Side-chain swaps in a minibinder against a bacterial cupin domain-containing protein

Target, a bacterial cupin domain-containing protein: MRRPGRHESRPCSPSLSTRKIARPTARGSSAMTKMQTKAPAKAKPSAKSKAKAPTYAIETRKTAPQIKGRRAFFKYQDLGVEAASGGAMRAIVTSATKGMSKETGWHYHVCESQFLYMIKGWVDLEMADGTRHRVKAGQTMFIPGGLPHNEIATSDVFELIEVCVPSNMGTVPCDPPAGR

Starting minibinder, 73 residues: MMTFEEFKAEVKRMLELNAKAGPGDGEQSLELFEEHMTDEDMQYYYDYYLASGNLFRTVAAIFNELLQLRRAQ

Folding the sequences together gives this model.
């Protein structure tokens, strides 16, 4: 089976492992011990520990474990996806009973992709192109990394599922788009 | 396209702003970035950025590496 856009074809170099971008992880382990070793830019795979087989996660939305999140008045629940995917993806439930009292302010996310499905209630958003949207129950929203937006208001009660790729999503405050 | 020095500065700026944006592990990630990410590491990501043309995909990969470093602590 071949993913579209996966770079494993024969014209690719070689080992398909090269395409996994696995190089980033090797640096962590050598930082301390390579005080004088020329840690190569191409993180060398050392002796491999056993790779774990892919695994799955099944969670129940109402009872999934609560985790800390960015805003104190929201509740966040882990759906087990980050651990099961080895960090390739995270999925959480975000919910509230008193909504938010003010806009979040303009920001963008450091991620490849963020996807949301609104289960209950609504969120009003202003997007970098000047448009405003109410995303309500049954609707979805995809936001690529780097796209400025601002959450303007929510219903008092809301619930949504948020998926981000990869699992660690940064948030960077920014100025409103020009003319805002 | 950014220069290599501009790229490094922009990544650090994003990490600093992320660390101030709310509760979380952002301060630890910034500390790990400063302690562990060498110019060779940043050159690797810079080359990836140049090849992909996608700053945010590249910076997301950096953030994810810092998460992995944090978890190995």
């Amino acid at each position: 089976m071949r993913r579209p856009g996966r770079h494993e074809s024969r014209p690719c170099s070689p080992s398909l492992s090269t395409r996994k971008i696995a190089r980033p992880t090797a640096r962590g382990s050598s930082a301390m011990t390579k005080m004088q070793t020329k840690a190569p830019a191409k993180a060398k795979p050392s002796a491999k520990s056993k790779a774990k087989a892919p695994t799955y996660a099944i969670e129940t939305r109402k009872t999934a474990p609560q985790i800390k999140g960015r805003r104190a008045f929201f509740k966040y629940q882990d759906l087990g996806v980050e651990a099961a995917s080895g960090g390739a993806m995270r999925a959480i439930v975000t919910s509230a009973t008193k909504g938010m009292s003010k806009e979040t302010g303009w920001h963008y996310h450091v991620c490849e992709s963020q996807f949301l499905y609104m289960i209950k209630g609504w969120v009003d958003l202003e997007m970098a192109d000047g448009t405003r949207h109410r995303v309500k129950a049954g609707q979805t929203m995809f936001i690529p990394g780097g796209l400025p937006h601002n959450e303007i208001a929510t219903s008092d009660v809301f619930e949504l599922i948020e998926v981000c790729v990869p699992s660690n999503m940064g948030t960077v405050p920014c100025d409103p788009p020009a003319g805002r | 396209m950014m220069t290599f020095e501009e790229f490094k500065a922009e990544v650090k700026r994003m990490l600093e702003l992320n660390a101030k944006a709310g509760p979380g592990d952002g301060e630890q990630s910034l500390e790990l970035f400063e302690e562990h990410m060498t110019d060779e590491d940043m050159q690797y990501y810079y080359d990836y950025y140049l090849a992909s043309g996608n700053l945010f995909r590249t910076v997301a990969a950096i953030f994810n590496e810092l998460l992995q470093l944090r978890r190995a602590q």

The site lay across the target's strand residues Tyr108, Val110, Glu112 and Gly170 to Pro173, together with neighboring loops. The binder met it mainly with helices 1 and 4. All structures and changes in binding were computed, not measured. Each mutant was compared with the best design up to that point, called the parent sequence, and its swaps were kept only if it did better.

The first mutant, F56H+V59I, altered helix 4, where Phe56 had rested against target Tyr108, Gly145 and Gly146, and Val59 against target Val110. Its predicted affinity trailed far behind that of the parent sequence. No reliable binding arrangement emerged. A polar histidine may have suited this patch poorly, or isoleucine may have crowded Val110.

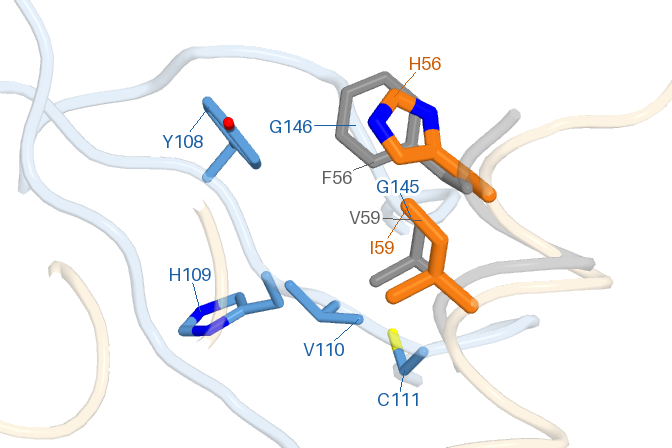
F56H+V59I is shown with old side chains gray, new ones orange, and target residues, including Tyr108 and Val110, blue. The close-ups each come from a single predicted structure, whose polar contacts are dashed; a bond that most other predictions lack is treated as absent in the text.

A21D+F56H paired the same histidine with a swap at loop residue Ala21, which had touched target Pro173. The complex was predicted to be less stable, and again the binder could not be placed with confidence. Both swaps added polarity at largely nonpolar contacts, a plausible cost.

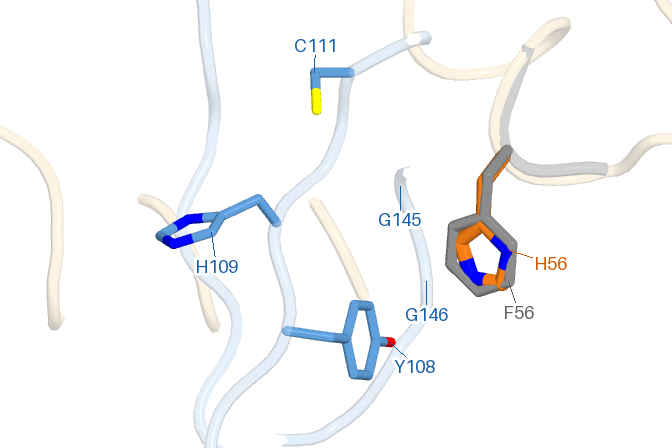
F56H is overlaid on the parent pose near target Tyr108, Gly145 and Gly146.

N18Y+E65W replaced Asn18, which had hydrogen-bonded to the backbone of target Thr171, and Glu65, which had grazed target Arg27. The modelled hold on the target was looser. The geometry was uncertain, though a bulky tyrosine would probably struggle to reproduce asparagine's short-range bond.

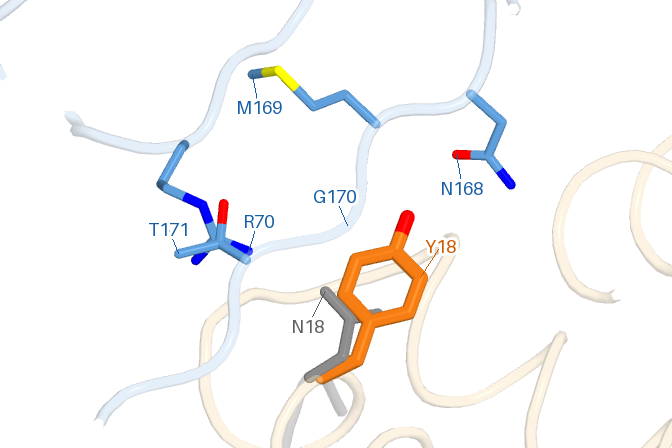
N18Y is overlaid on the parent pose near target Gly170 and Thr171.

Y44Q removed a helix 3 tyrosine that had brushed target Ile21, Arg23, Pro24 and Arg27. Per the model, it probably enhanced recognition, and the mutant became the parent sequence. Gln44 made no lasting contact, but the binder shifted and its Arg13 hydrogen-bonded to target Tyr108, suggesting an indirect benefit.

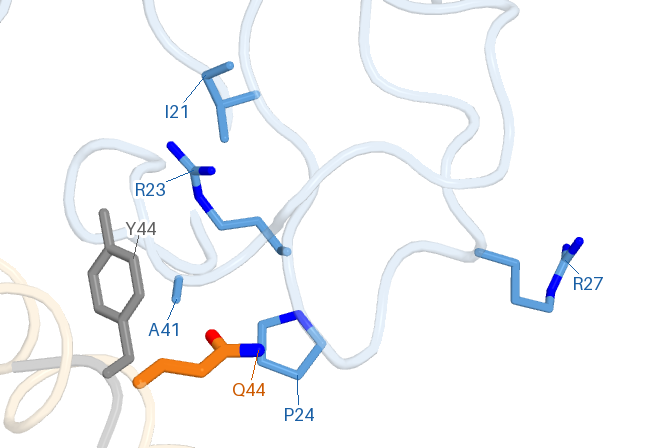
Y44Q is shown beside target Ile21, Arg23, Pro24 and Arg27.

S29N+Q44Y restored that tyrosine and changed Ser29 in helix 2; neither outgoing residue had a steady partner. Predicted affinity fell below that of the parent sequence. Asn29 hydrogen-bonded to target Asn168, and Tyr44 lay against target Arg23, Ala39 and Pro40. However, the binder lost its Arg13 bond and the salt bridge from its Arg71 to target Glu82, perhaps outweighing those gains.

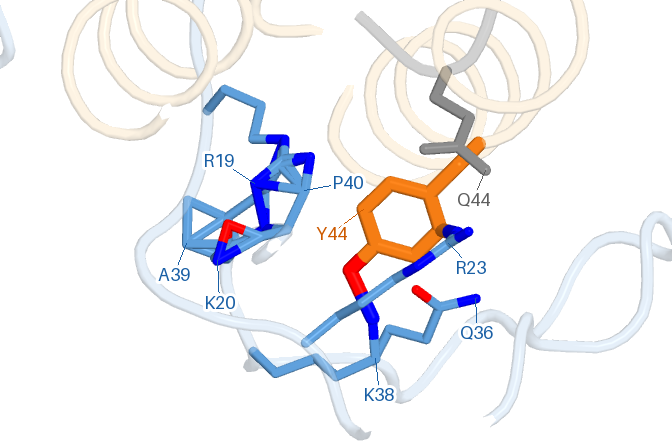
Q44Y is shown with target Arg23, Ala39 and Pro40.

S29N+F56I combined the same asparagine with a swap of Phe56, then touching target Tyr108, Val110, Gly145 and Gly146. The computed complex was more stable, and both swaps were kept. Asn29 again bonded to target Asn168, while Ile56 retained the tyrosine and both glycines as partners. Isoleucine plausibly preserved nonpolar packing better than histidine, although neither swap was tested alone.

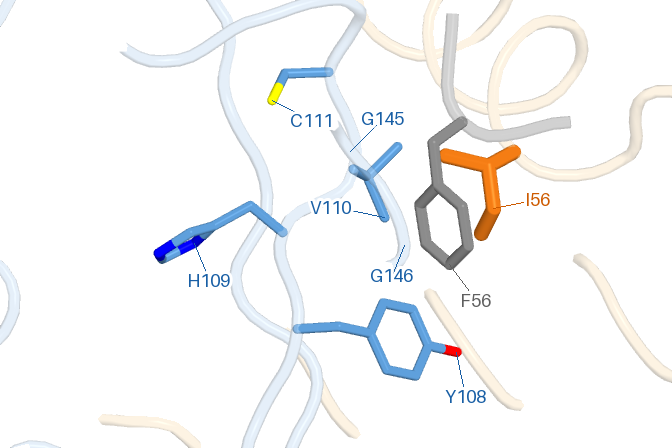
F56I is shown against target Tyr108, Gly145 and Gly146.

L17Y enlarged a helix 1 leucine that had leaned on target Val172. The predicted hold became far looser. Tyr17 reached both Val172 and Pro173 of the target, but binder Ala21 lost Pro173 and binder Met14 lost target Tyr108. The larger ring may have pushed its neighbors off the surface.

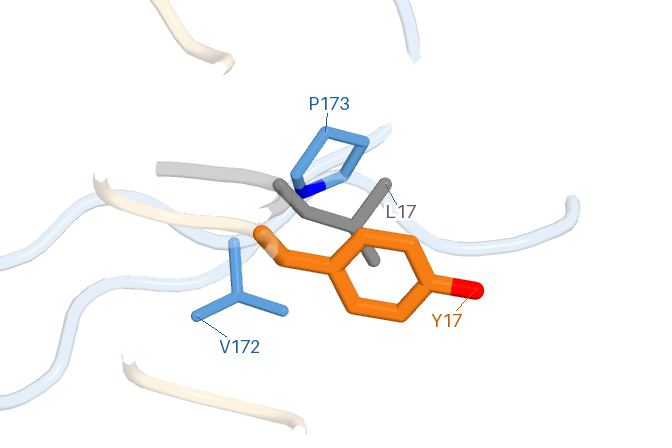
L17Y is shown beside target Val172 and Pro173.

P23D+F63N changed loop residue Pro23, which had skimmed target Gly69 and Arg70, and Phe63, which had covered target Val110, Asn168 and Gly170. In the model, the pair probably impaired recognition. Asp23 hydrogen-bonded to target Thr171 and Asn63 to the backbone of target Asn168, but position 63 no longer reached Val110 or Gly170. The new bonds apparently did not repay the lost packing.

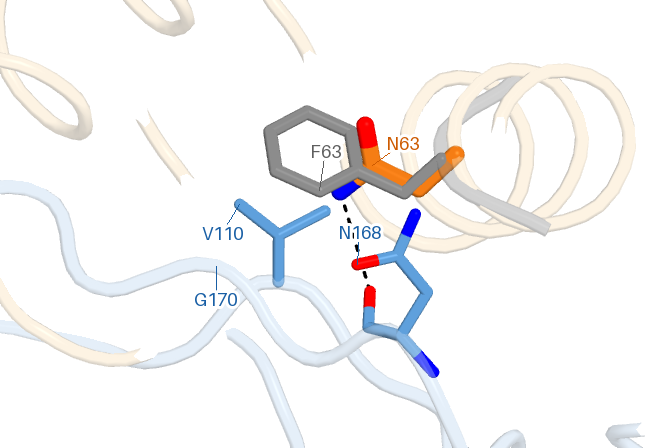
F63N is shown with target Val110, Asn168 and Gly170.

P23G replaced the same lightly engaged proline alone. Predicted affinity roughly equalled that of the parent sequence, which was retained. Gly23 still grazed target Arg70. The binder lost backbone hydrogen bonds to that arginine, while its Asp25 gained a salt bridge to target Arg90, possibly an even trade.

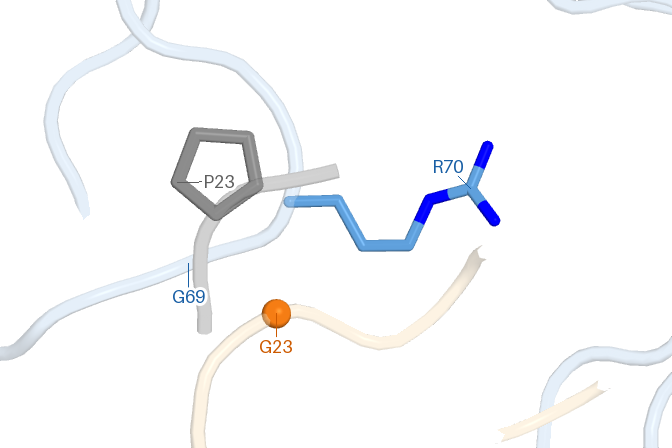
P23G is shown near target Gly69 and Arg70.

P23Q put a longer side chain in the proline's place beside target Gly69 and Arg70. With this swap, the complex was expected to be less stable. Gln23 lay against target Arg70 and bonded to target Thr171, but binder Asn18 and Ala21 lost contacts with those respective residues. Like aspartate, glutamine may have competed with its own neighbors.

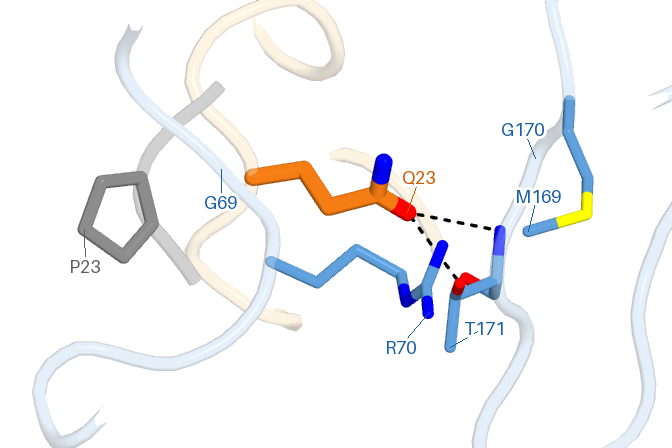
P23Q is shown near target Arg70 and Thr171, with the parent overlaid on the new pose.

F63L trimmed the ring that had spanned target Val110, Asn168 and Gly170. The modelled grip loosened. Leu63 kept the first two partners and its backbone hydrogen bond but fell short of Gly170, suggesting that this position needed the ring's reach as well as its hydrophobicity.

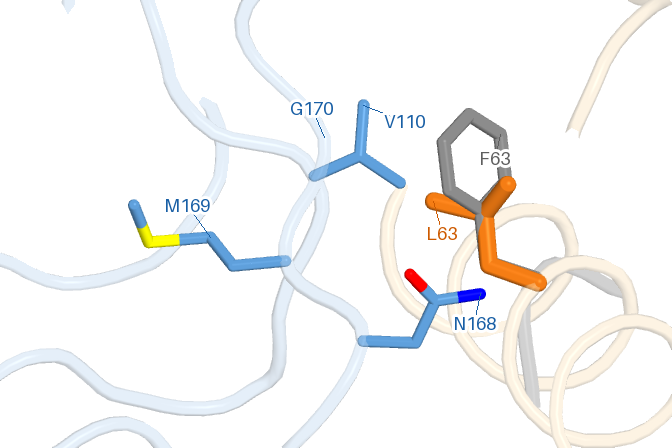
F63L is shown near target Val110, Asn168 and Gly170, with the parent overlaid on the new pose.

R70K changed the binder's own Arg70, a helix 4 residue in faint contact with target Glu82 and Asn168. Per the model, recognition probably remained intact. Lys70 found no steady partner, and the arginine had apparently contributed little in this parent sequence.

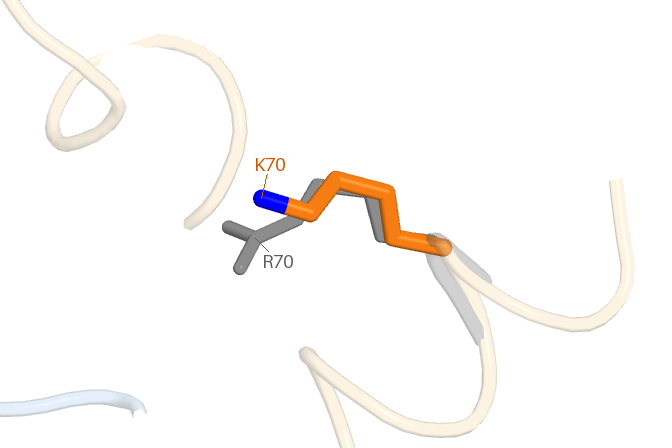
R70K is shown with the parent overlaid on the new pose and no target residue close enough to draw.

N18S+R57Y altered Asn18, then engaging target Arg70, Gly170 and Thr171, and Arg57, which had formed a salt bridge with target Glu112. Computed affinity about matched that of the parent sequence. Ser18 preserved the bond to the Thr171 backbone, and Tyr57 rested on Glu112. A new salt bridge from binder Asp41 to target Lys48 may have offset the lost one.

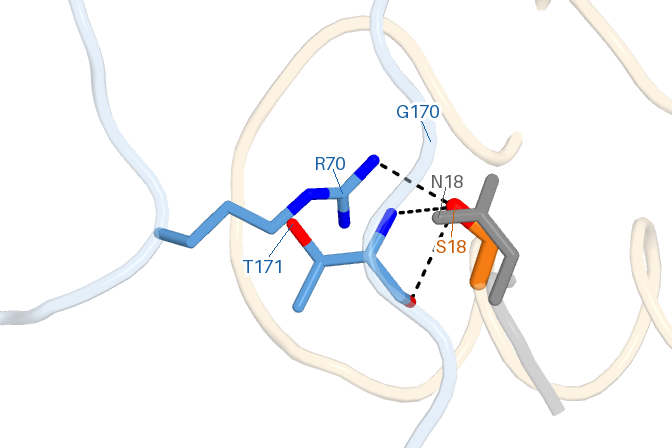
N18S is shown with target Arg70, Gly170 and Thr171.

N64M+R71V replaced helix 4 residues that had touched target Pro166 and Gly86, respectively. The complex was predicted to be about as stable as before. Met64 settled against target Gly87 and Val71 made no lasting contact, so neither original contact appeared essential.

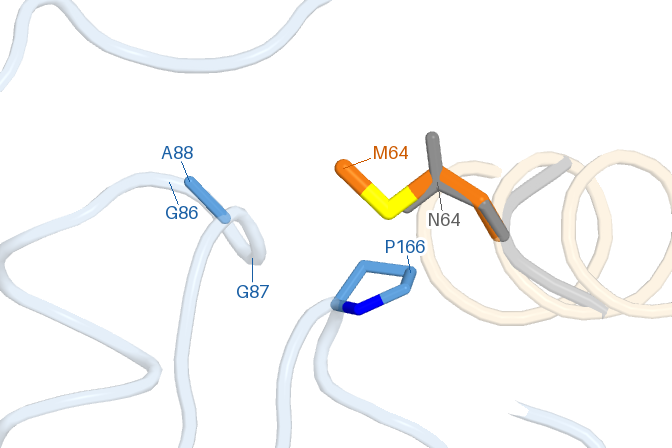
N64M is shown near target Gly87 and Pro166, with the parent overlaid on the new pose.

E65L+L67I changed Glu65, which had lain against target Lys42, and Leu67, which had contacted target Glu82, Gly87 and Asn168. The predicted hold was looser. Leu65 had no steady partner, Ile67 kept only Asn168, and binder Asn29 lost its bond to that residue. Isoleucine's branching near the backbone might have disturbed the fit, though either swap could have been responsible.

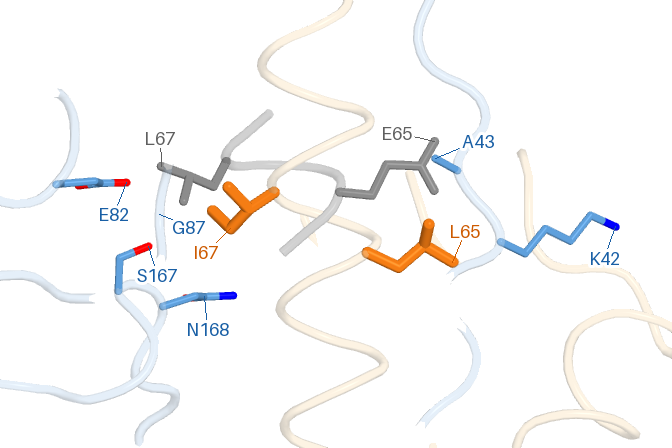
E65L+L67I is shown with target Lys42, Glu82, Gly87 and Asn168.

Q44Y+L67G replaced Gln44, which had brushed target Pro40, and removed the leucine side chain facing target Glu82, Gly87 and Asn168. According to the model, the pair probably enhanced recognition, and both swaps were carried forward. Tyr44 had no steady contact, and Gly67 only grazed Asn168. Binder Arg70, however, now hydrogen-bonded to Asn168, and binder Arg71 formed a salt bridge with Glu82. Removing the leucine may have made room for these arginines, although the glycine was never tested alone.

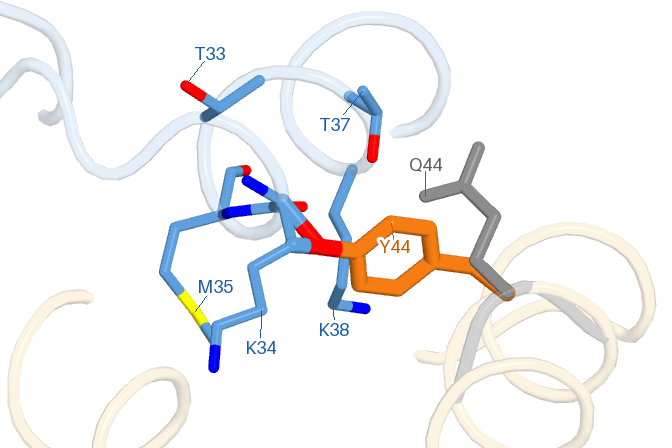
Q44Y is shown near target Lys34, Met35 and Lys38, with the parent overlaid on the new pose.

Y48H+R71A changed Tyr48, then without a steady partner, and Arg71, which had paired with target Glu82 and hydrogen-bonded to target Ser167. Predicted affinity was about level with that of the parent sequence. Neither new residue engaged the target, suggesting that the Arg71 salt bridge was dispensable and did not by itself explain the preceding gain.

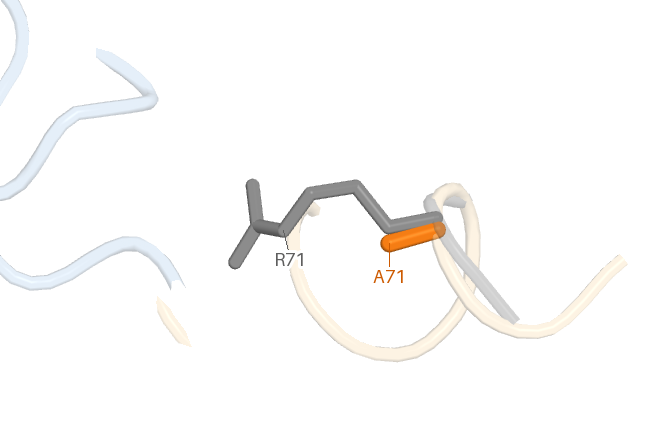
R71A is shown with the parent overlaid on the new pose and no target residue within drawing range.

A60L enlarged a helix 4 alanine nestled against target Val110 and Cys111. The modelled complex was far less stable. Leu60 touched target Cys111, Glu112 and Pro166 but left Val110, and binder Ile56 lost target Gly145 and Gly146. The extra bulk probably wedged the helix out of its close fit.

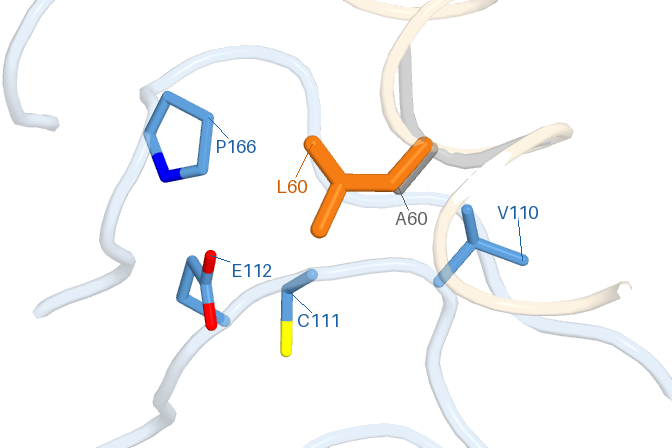
A60L is shown near target Val110, Cys111, Glu112 and Pro166, with the parent overlaid on the new pose.

The best design overall was the Q44Y+L67G mutant, predicted to bind far better than the start. Because position 44 had returned to tyrosine, its net swaps were S29N+F56I+L67G.

Its sequence: MMTFEEFKAEVKRMLELNAKAGPGDGEQNLELFEEHMTDEDMQYYYDYYLASGNLIRTVAAIFNELGQLRRAQ

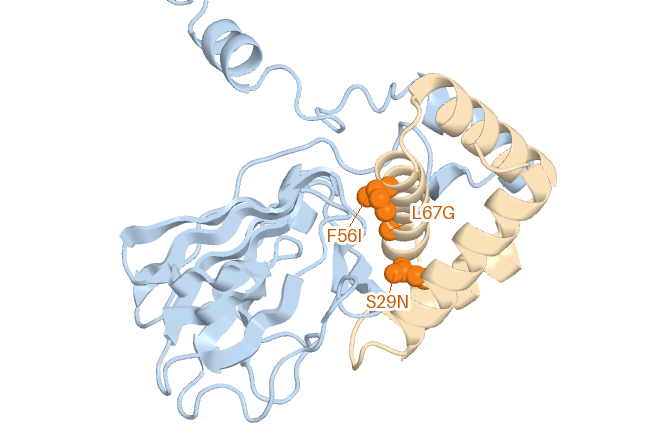
The final complex is shown with the target pale blue, the binder pale orange, and the side chains that differ from the start as orange spheres.

The predictions favored a closely fitted nonpolar core. On the binder, this meant isoleucine at 56 against target Tyr108, Gly145 and Gly146; valine at 59 and a small alanine at 60 against target Val110; phenylalanine at 63 reaching target Gly170; and leucine at 17 on target Val172. Binder Met14 and Ala21 extended the packing to target Tyr108 and Pro173, respectively.

Around that core, the favored designs had a short polar residue at 18 for the backbone of target Thr171, asparagine at 29 for target Asn168, and glycine at 67, though the evidence for each came from paired swaps. The salt bridges of binder Arg57 and Arg71 appeared replaceable. The predictions argued most strongly against extra bulk at 17 or 60, and also disfavored a smaller residue at 63, glutamine at 23, and both combinations containing histidine at 56.